Mutating a minibinder against antibiotic biosynthesis monooxygenase

The target is antibiotic biosynthesis monooxygenase from Eubacteriales.

Target sequence: MITINVLLKVKAEKEQDYLAFLDDMVQKSRQDDGCLFYDHFRNVKHHNEYIIVENWADDESVEKHNQTTHLKTFLEKIPAYLEEEIVLKISRS

Starting binder sequence: QPVTYTDLMRMAREYLGADSIIARVRPIDDEGWLLVTLTTPEGNAVRYRARIVNGRLEVRDVERFRAQ

This is the structural model for those sequences.
């Protein structure tokens, strides 16, 4: 099982567009083969900070996800929404 | 073309011998270069520049350090 946590600090002026963008990406990613969990959460203390929590069955499932249009679009566009670098926590279990 | 999870984990295994990392990734220029920092839970770290050229990962300026 692959666990990926994506930490995102969002520019306040872009937050509404970010949330719409993320809703579309989350909906599509939940349908990707081998996706065990995929959801998007907000930090209760720092309202512009978000996390995507992802669980994938195996490396092959993550690789298929990497090839999707919705992930490629996310990686291309997400830097414009962020005030800080993207942080990924990745582990195998 | 973006640097993928598979690319990050390959670098983590090669330079840190790790299957669990924290990755920080940001663009550094308009030529497609990314600055990548990988940190293990134990505090070992590697930093490098990365770019995808013709479907291949190009890596430069690899530096190992202790994250503290």
């Amino acid at each position: 099982m692959i666990t990926i946590n994506v930490l995102l600090k969002v520019k306040a002026e872009k937050e509404q567009d970010y949330l719409a963008f993320l809703d579309d990406m989350v909906q599509k990613s939940r349908q990707d083969d081998g996706c065990l969990f995929y959801d998007h959460f907000r930090n209760v203390k720092h309202h512009n900070e978000y996390i995507i929590v992802e669980n994938w069955a195996d490396d092959e499932s993550v690789e298929k996800h990497n090839q999707t249009t919705h992930l490629k679009t996310f990686l291309e566009k997400i830097p414009a929404y962020l005030e800080e670098e993207i942080v990924l926590k990745i582990s195998r279990s | 073309q973006p640097v993928t999870y598979t690319d990050l984990m390959r670098m983590a295994r090669e330079y840190l011998g790790a299957d669990s990392i924290i990755a920080r990734v940001r663009p550094i220029d308009d030529e497609g270069w990314l600055l990548v920092t990988l940190t293990t839970p134990e505090g070992n770290a590697v930093r490098y520049r990365a770019r995808i050229v013709n479907g291949r990962l190009e890596v430069r300026d690899v530096e190992r350090f202790r994250a503290q």

All structures and binding effects described here come from computational prediction, not from laboratory measurement.

Against the target, the R26Y mutant is predicted to perform worse than the parent sequence, meaning the best design so far, here the starting binder. Binder Arg26, on the first strand, forms a salt bridge with target Glu85. Tyrosine still rests against that glutamate but cannot pair with its charge, so losing the positive charge may be the cost. Arg26 stays.

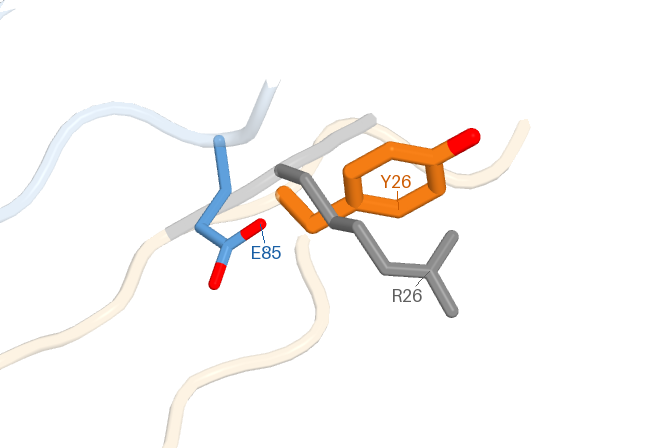
R26Y beside target Glu85, with the old side chain in gray, the new one in orange and the target in blue. The close-ups each come from a single predicted structure, whose polar contacts are dashed; the text follows the consensus of the predictions, so the two can differ.

The thing to know about P2I with A23W is that the pair weakens the predicted interaction. In the parent sequence, loop residue Pro2 leans on target Leu75, and strand residue Ala23 shares a backbone hydrogen bond with target Leu88. The mutant cannot be placed reliably on the target. Tryptophan might crowd the paired strands, but either mutation could be responsible, and both are dropped.

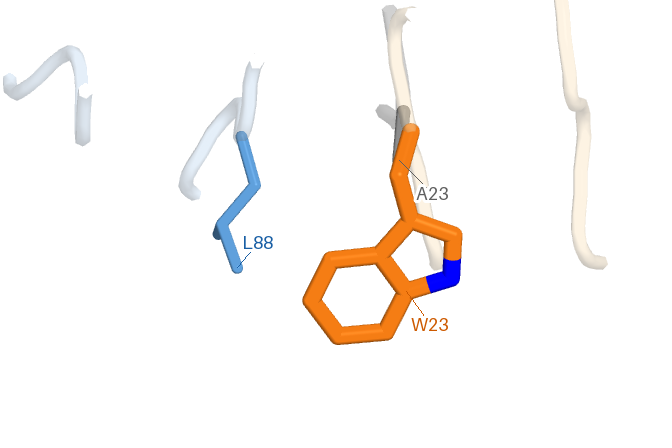
A23W next to target Leu88.

In summary, D19Q is a neutral change for predicted binding. Binder Asp19 lies in a loop against target Arg92. Glutamine keeps that contact and adds a backbone hydrogen bond to it. Meanwhile, binder Tyr5 trades target Ile2 and Ile90 for contact with Leu88 and a hydrogen bond to Glu54. These shifts bring no net gain, so Asp19 remains.

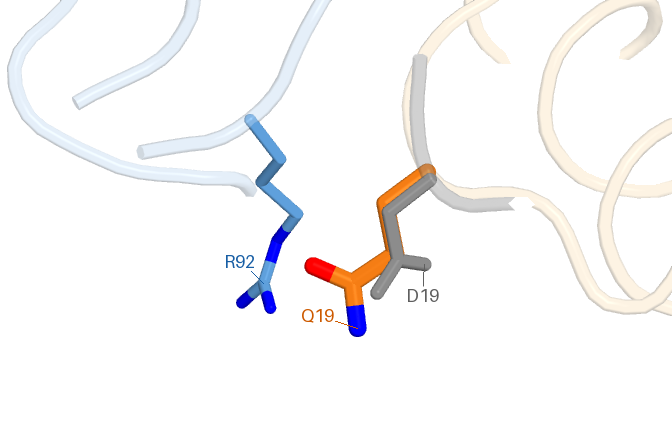
D19Q alongside target Arg92.

A23I comes out as a far looser binder than the parent sequence in the prediction, and is discarded. Binder Ala23 pairs with target Leu88 through its backbone, whereas the mutant has no dependable bound arrangement. Isoleucine normally suits a strand, so the likelier problem is too little room for its branched side chain.

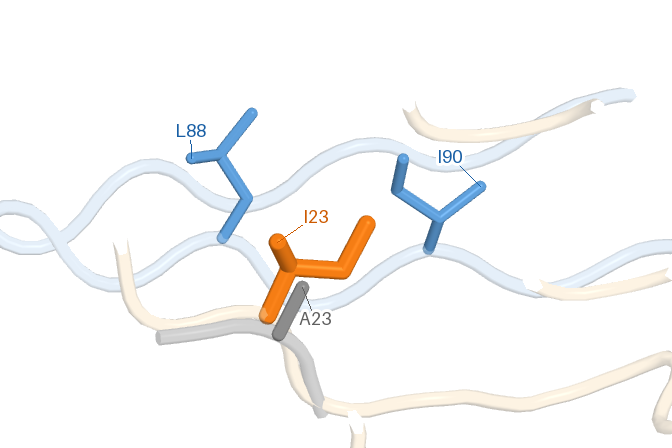
A23I with target Leu88 and Ile90.

The binder with S20T is expected to bind about as avidly as the parent sequence. Serine and threonine both sit against target Ser91 from this loop position, so the extra methyl group seems to add little. Binder Tyr5 shifts just as it does with D19Q. The mutation is not kept.

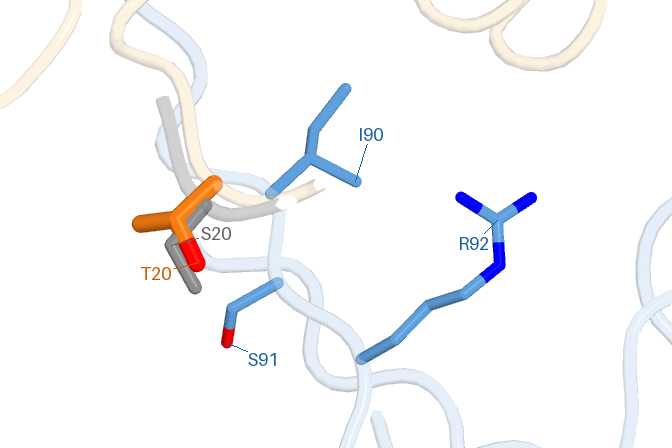
S20T near target Ile90, Ser91 and Arg92.

Following Y5K, the modelled complex shows essentially unchanged binding. Binder Tyr5, in the first helix, contacts target Ile2, Val62 and Ile90. Lysine instead lies along target Ile4 and Leu88 and makes a salt bridge with Glu54. Binder Leu8 also settles onto target Leu88 and Ile90, and binder Asp19 pairs with the charge of target Arg92. The new contacts may simply offset the lost ones, and Tyr5 stays.

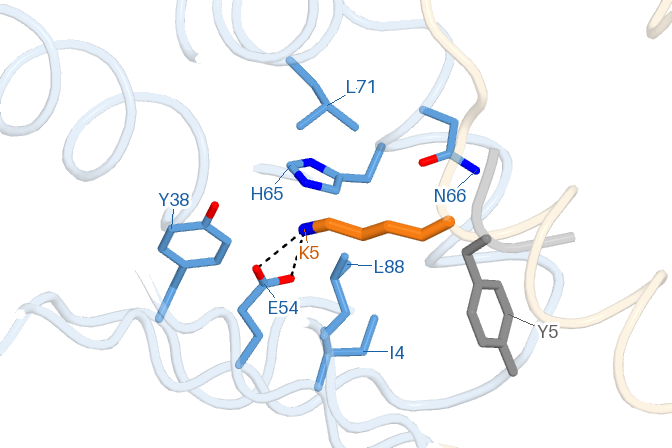
Y5K among target residues including Ile4, Glu54 and Leu88.

Against the target, R26K is predicted to perform on a par with the parent sequence and is not adopted. Lysine only grazes target Glu85, and binder Tyr5 again moves toward target Glu54 and Leu88. Read alongside R26Y, this suggests that the salt bridge itself is dispensable, and that a flexible, positive side chain near the glutamate is enough.

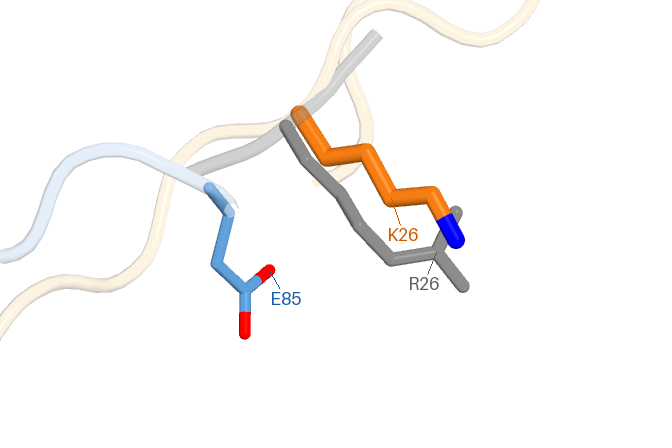
R26K beside target Glu85.

What to know about D19N with A23K is that together they greatly weaken the computed interaction. Binder Asp19 normally touches target Arg92 and binder Ala23 pairs with target Leu88, but this mutant yields no trustworthy complex and is set aside. Since position 19 tolerates glutamine, the long, charged lysine is the stronger suspect, though its effect is not isolated.

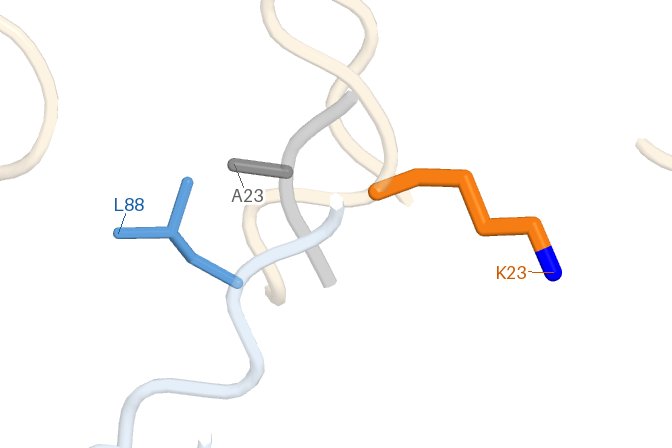
A23K laid onto the earlier design's pose, next to target Leu88.

In short, Y5L with R26Y is a large predicted setback. It removes both the aromatic ring touching target Ile2, Val62 and Ile90 and the positive charge facing target Glu85, and the binder's placement becomes uncertain. R26Y alone does less damage, so leucine probably adds to the loss, at least in this combination. Neither is kept.

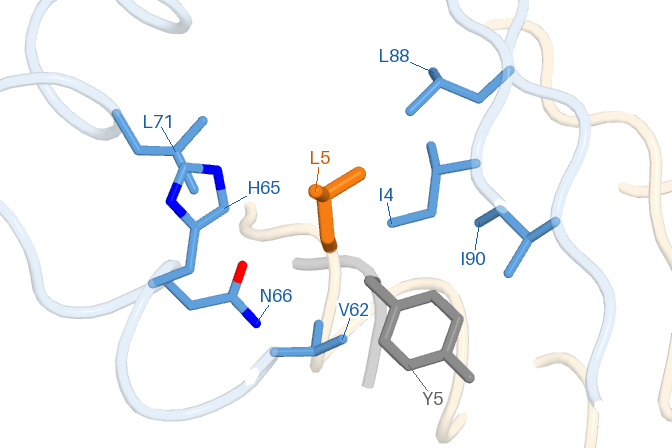
Y5L among target residues including Ile4, Val62, Leu88 and Ile90.

For A23M, the prediction is a looser binder than the parent sequence. Methionine preserves the backbone hydrogen bond with target Leu88 and also nestles against that residue. However, binder Tyr5 loses target Ile2 and Ile90, and binder Ser20 loses target Ser91. The larger side chain may fit only by nudging the rest of the binder, so Ala23 stays.

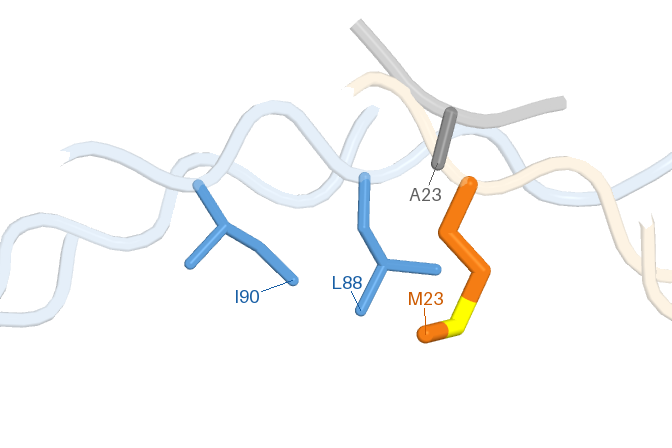
A23M with target Leu88 and Ile90.

The binder with M9Q and R24M is expected to bind far less avidly than the parent sequence. Binder Met9, in the first helix, covers target Ile90, while strand residue Arg24 lies against target Glu85 and Val87. The mutations put a polar group at a hydrophobic contact and remove a positive charge near an acid. Either could hurt, but there is no reliable bound structure to tell them apart. Both are dropped.

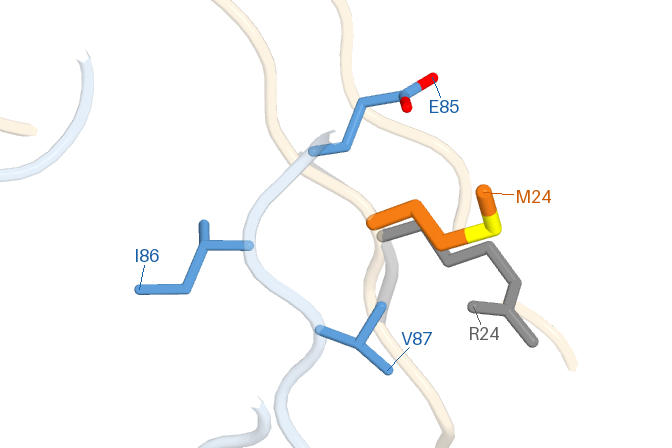
R24M near target Glu85, Ile86 and Val87.

Following L8R and I21E, the modelled complex shows severely impaired binding. Binder Ile21 meets target Ile90 through both a backbone hydrogen bond and side-chain packing, and binder Leu8 brushes it from the helix. The mutant has no well-defined docking position, plausibly because charged groups suit this hydrophobic spot poorly. The parent sequence stands.

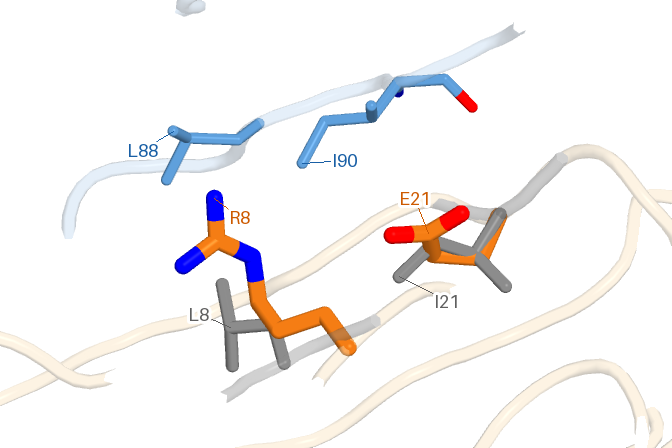
I21E and L8R with target Leu88 and Ile90.

Against the target, M9R is predicted to perform better than the parent sequence. Arginine keeps methionine's contact with target Ile90 and adds a salt bridge to target Asp59, which apparently outweighs the nearby positive charge of target Arg92. Binder Tyr5 also moves from target Ile2 and Ile90 to Leu71 and Leu88, and binder Asp19 leaves Arg92. This mutant becomes the parent sequence.

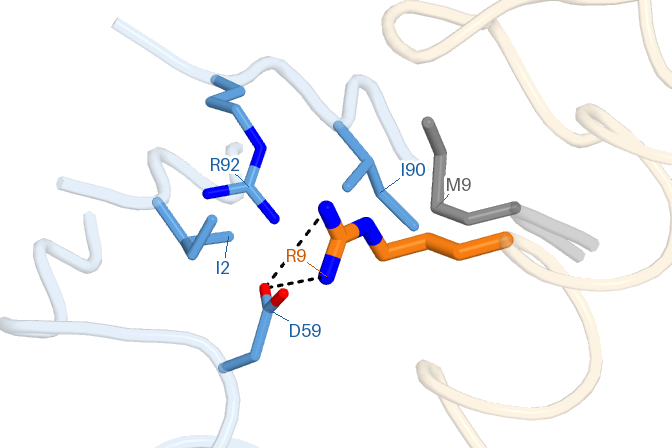
M9R with target Ile2, Asp59, Ile90 and Arg92.

The main point about R9W with V25R is that the pair weakens the predicted interaction. Tryptophan rests on target Ile90 and Arg92 but gives up the Asp59 salt bridge. On the binder's strand, Arg25 loses the backbone hydrogen bond that valine makes with target Ile86 and only skims the surface. New hydrogen bonds from binder Asp19 and Ser20 to target Arg92 and Ser91 do not seem to compensate. Either loss could matter, and neither mutation is kept.

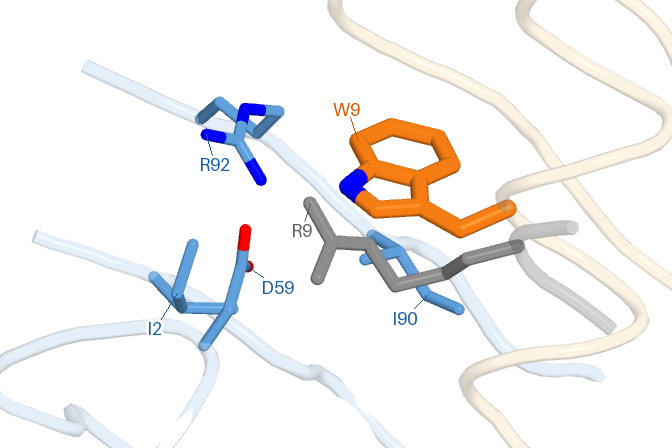
R9W with target Ile2, Asp59, Ile90 and Arg92.

In summary, R9L with A23Y is a major setback for predicted binding and is discarded. Leucine cannot form the salt bridge to target Asp59, and tyrosine puts a large ring where alanine sits close against target Leu88. No convincing complex emerges. That fits the other enlargements of binder position 23, though the blame cannot be divided.

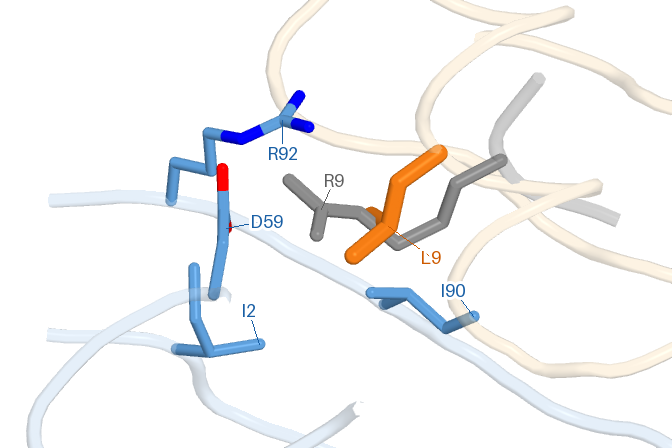
R9L with target Ile2, Asp59, Ile90 and Arg92.

S20N with I22T gives a binder predicted to be tighter than the parent sequence. In the binder's loop, Asn20 keeps the contact with target Ser91 and adds a hydrogen bond to the backbone of target Arg92. On the strand, Thr22 lies against target Lys89 as isoleucine does, but also hydrogen-bonds to it. Both seem to suit these polar neighbours, and they enter the parent sequence together, with no way to separate the credit.

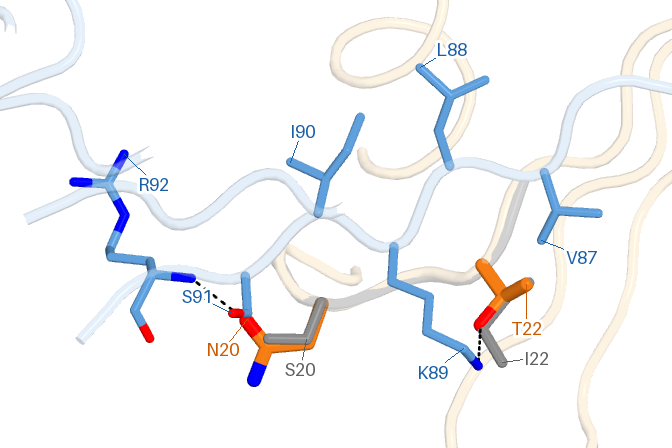
S20N and I22T along target Val87 through Arg92.

The binder with V25Y is expected to bind about as avidly as the parent sequence. Tyrosine retains the backbone hydrogen bond to target Ile86 and adds packing against Ile86 and Leu88. In exchange, binder Tyr5 loses its hydrogen bond to target Glu54, binder Ala23 its packing with Leu88, and binder Arg24 its salt bridge to target Glu85. Gains and losses appear to cancel, so Val25 stays.

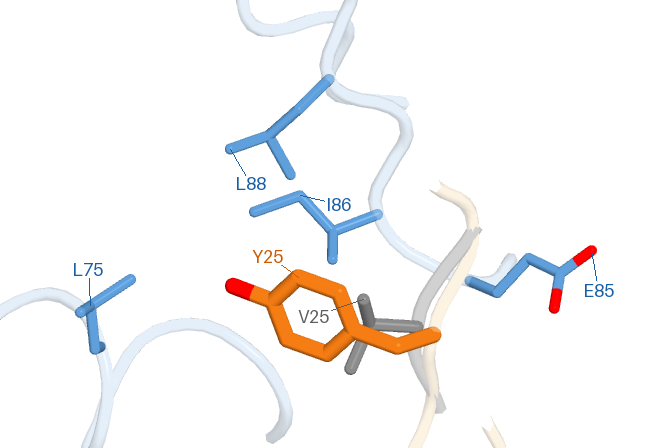
V25Y with target Leu75, Glu85, Ile86 and Leu88.

Following Y5P and L34V, the modelled complex shows greatly improved binding, and both are kept. In the parent sequence, Tyr5 touches target Ile4, Val62, Leu71 and Leu88 and hydrogen-bonds to Glu54, whereas proline retains only Ile4. Binder Thr4 gains a hydrogen bond to target Asn66 and binder Leu8 settles onto target Ile90, while binder Ala23 loses its packing with Leu88. Position 34, on the binder's second strand, has no lasting target contact either way. The contacts do not readily explain so large a gain. Proline may steady the start of the helix, or valine may adjust the binder's own fold.

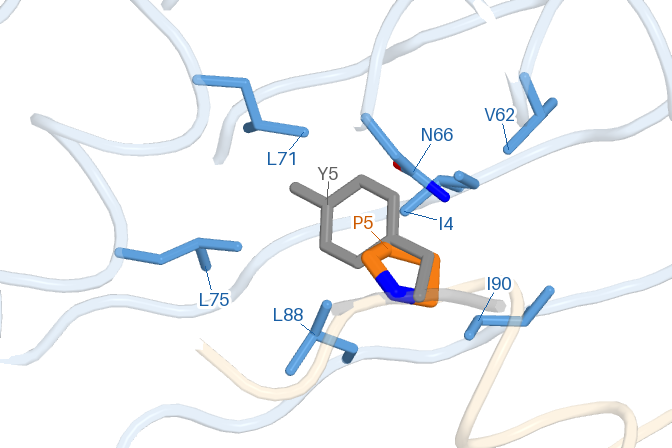
Y5P among target residues including Ile4, Val62, Asn66, Leu71 and Leu88.

The best design overall carries Y5P, M9R, S20N, I22T and L34V. It is predicted to bind far better than the starting binder, with a confidently modelled interface.

Final binder sequence: QPVTPTDLRRMAREYLGADNITARVRPIDDEGWVLVTLTTPEGNAVRYRARIVNGRLEVRDVERFRAQ

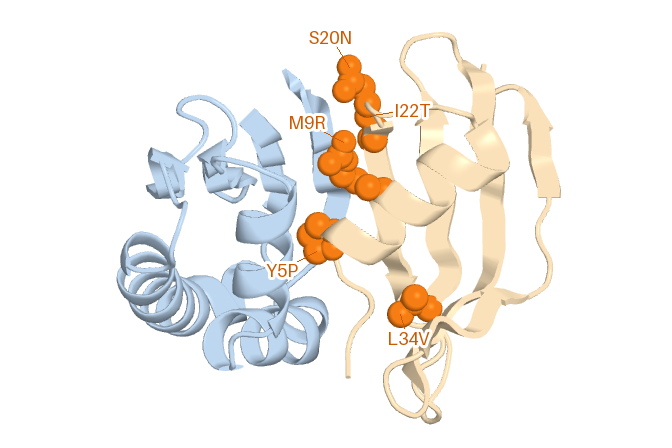
The whole final complex, with the target in pale blue, the binder in pale orange and the side chains that differ from the start as orange spheres.

For this target, the predictions favor a binder strand whose Ile21, Ala23 and Val25 pair with the backbone of target Ile90, Leu88 and Ile86. Binder position 23 does best small, since every mutant that enlarges it fares worse, while position 25 accepts valine or tyrosine. Hydrophobic side chains at binder positions 8 and 21 appear to suit target Ile90. The hydrogen-bonding pair of binder Asn20 and Thr22 is favored near target Arg92 and Lys89, as is arginine or lysine at binder position 26 near target Glu85.

On the binder's helix, the predictions favor Arg9, which reaches both target Ile90 and Asp59. They also favor Pro5 in combination with Val34, with binder Thr4 and Thr6 hydrogen-bonding to target Asn66. They argue against bulk at binder position 23 and tyrosine at 26. On the weaker evidence of paired mutations, they also discourage charges at 8, 21 and 25 and the loss of arginine at 9 or 24.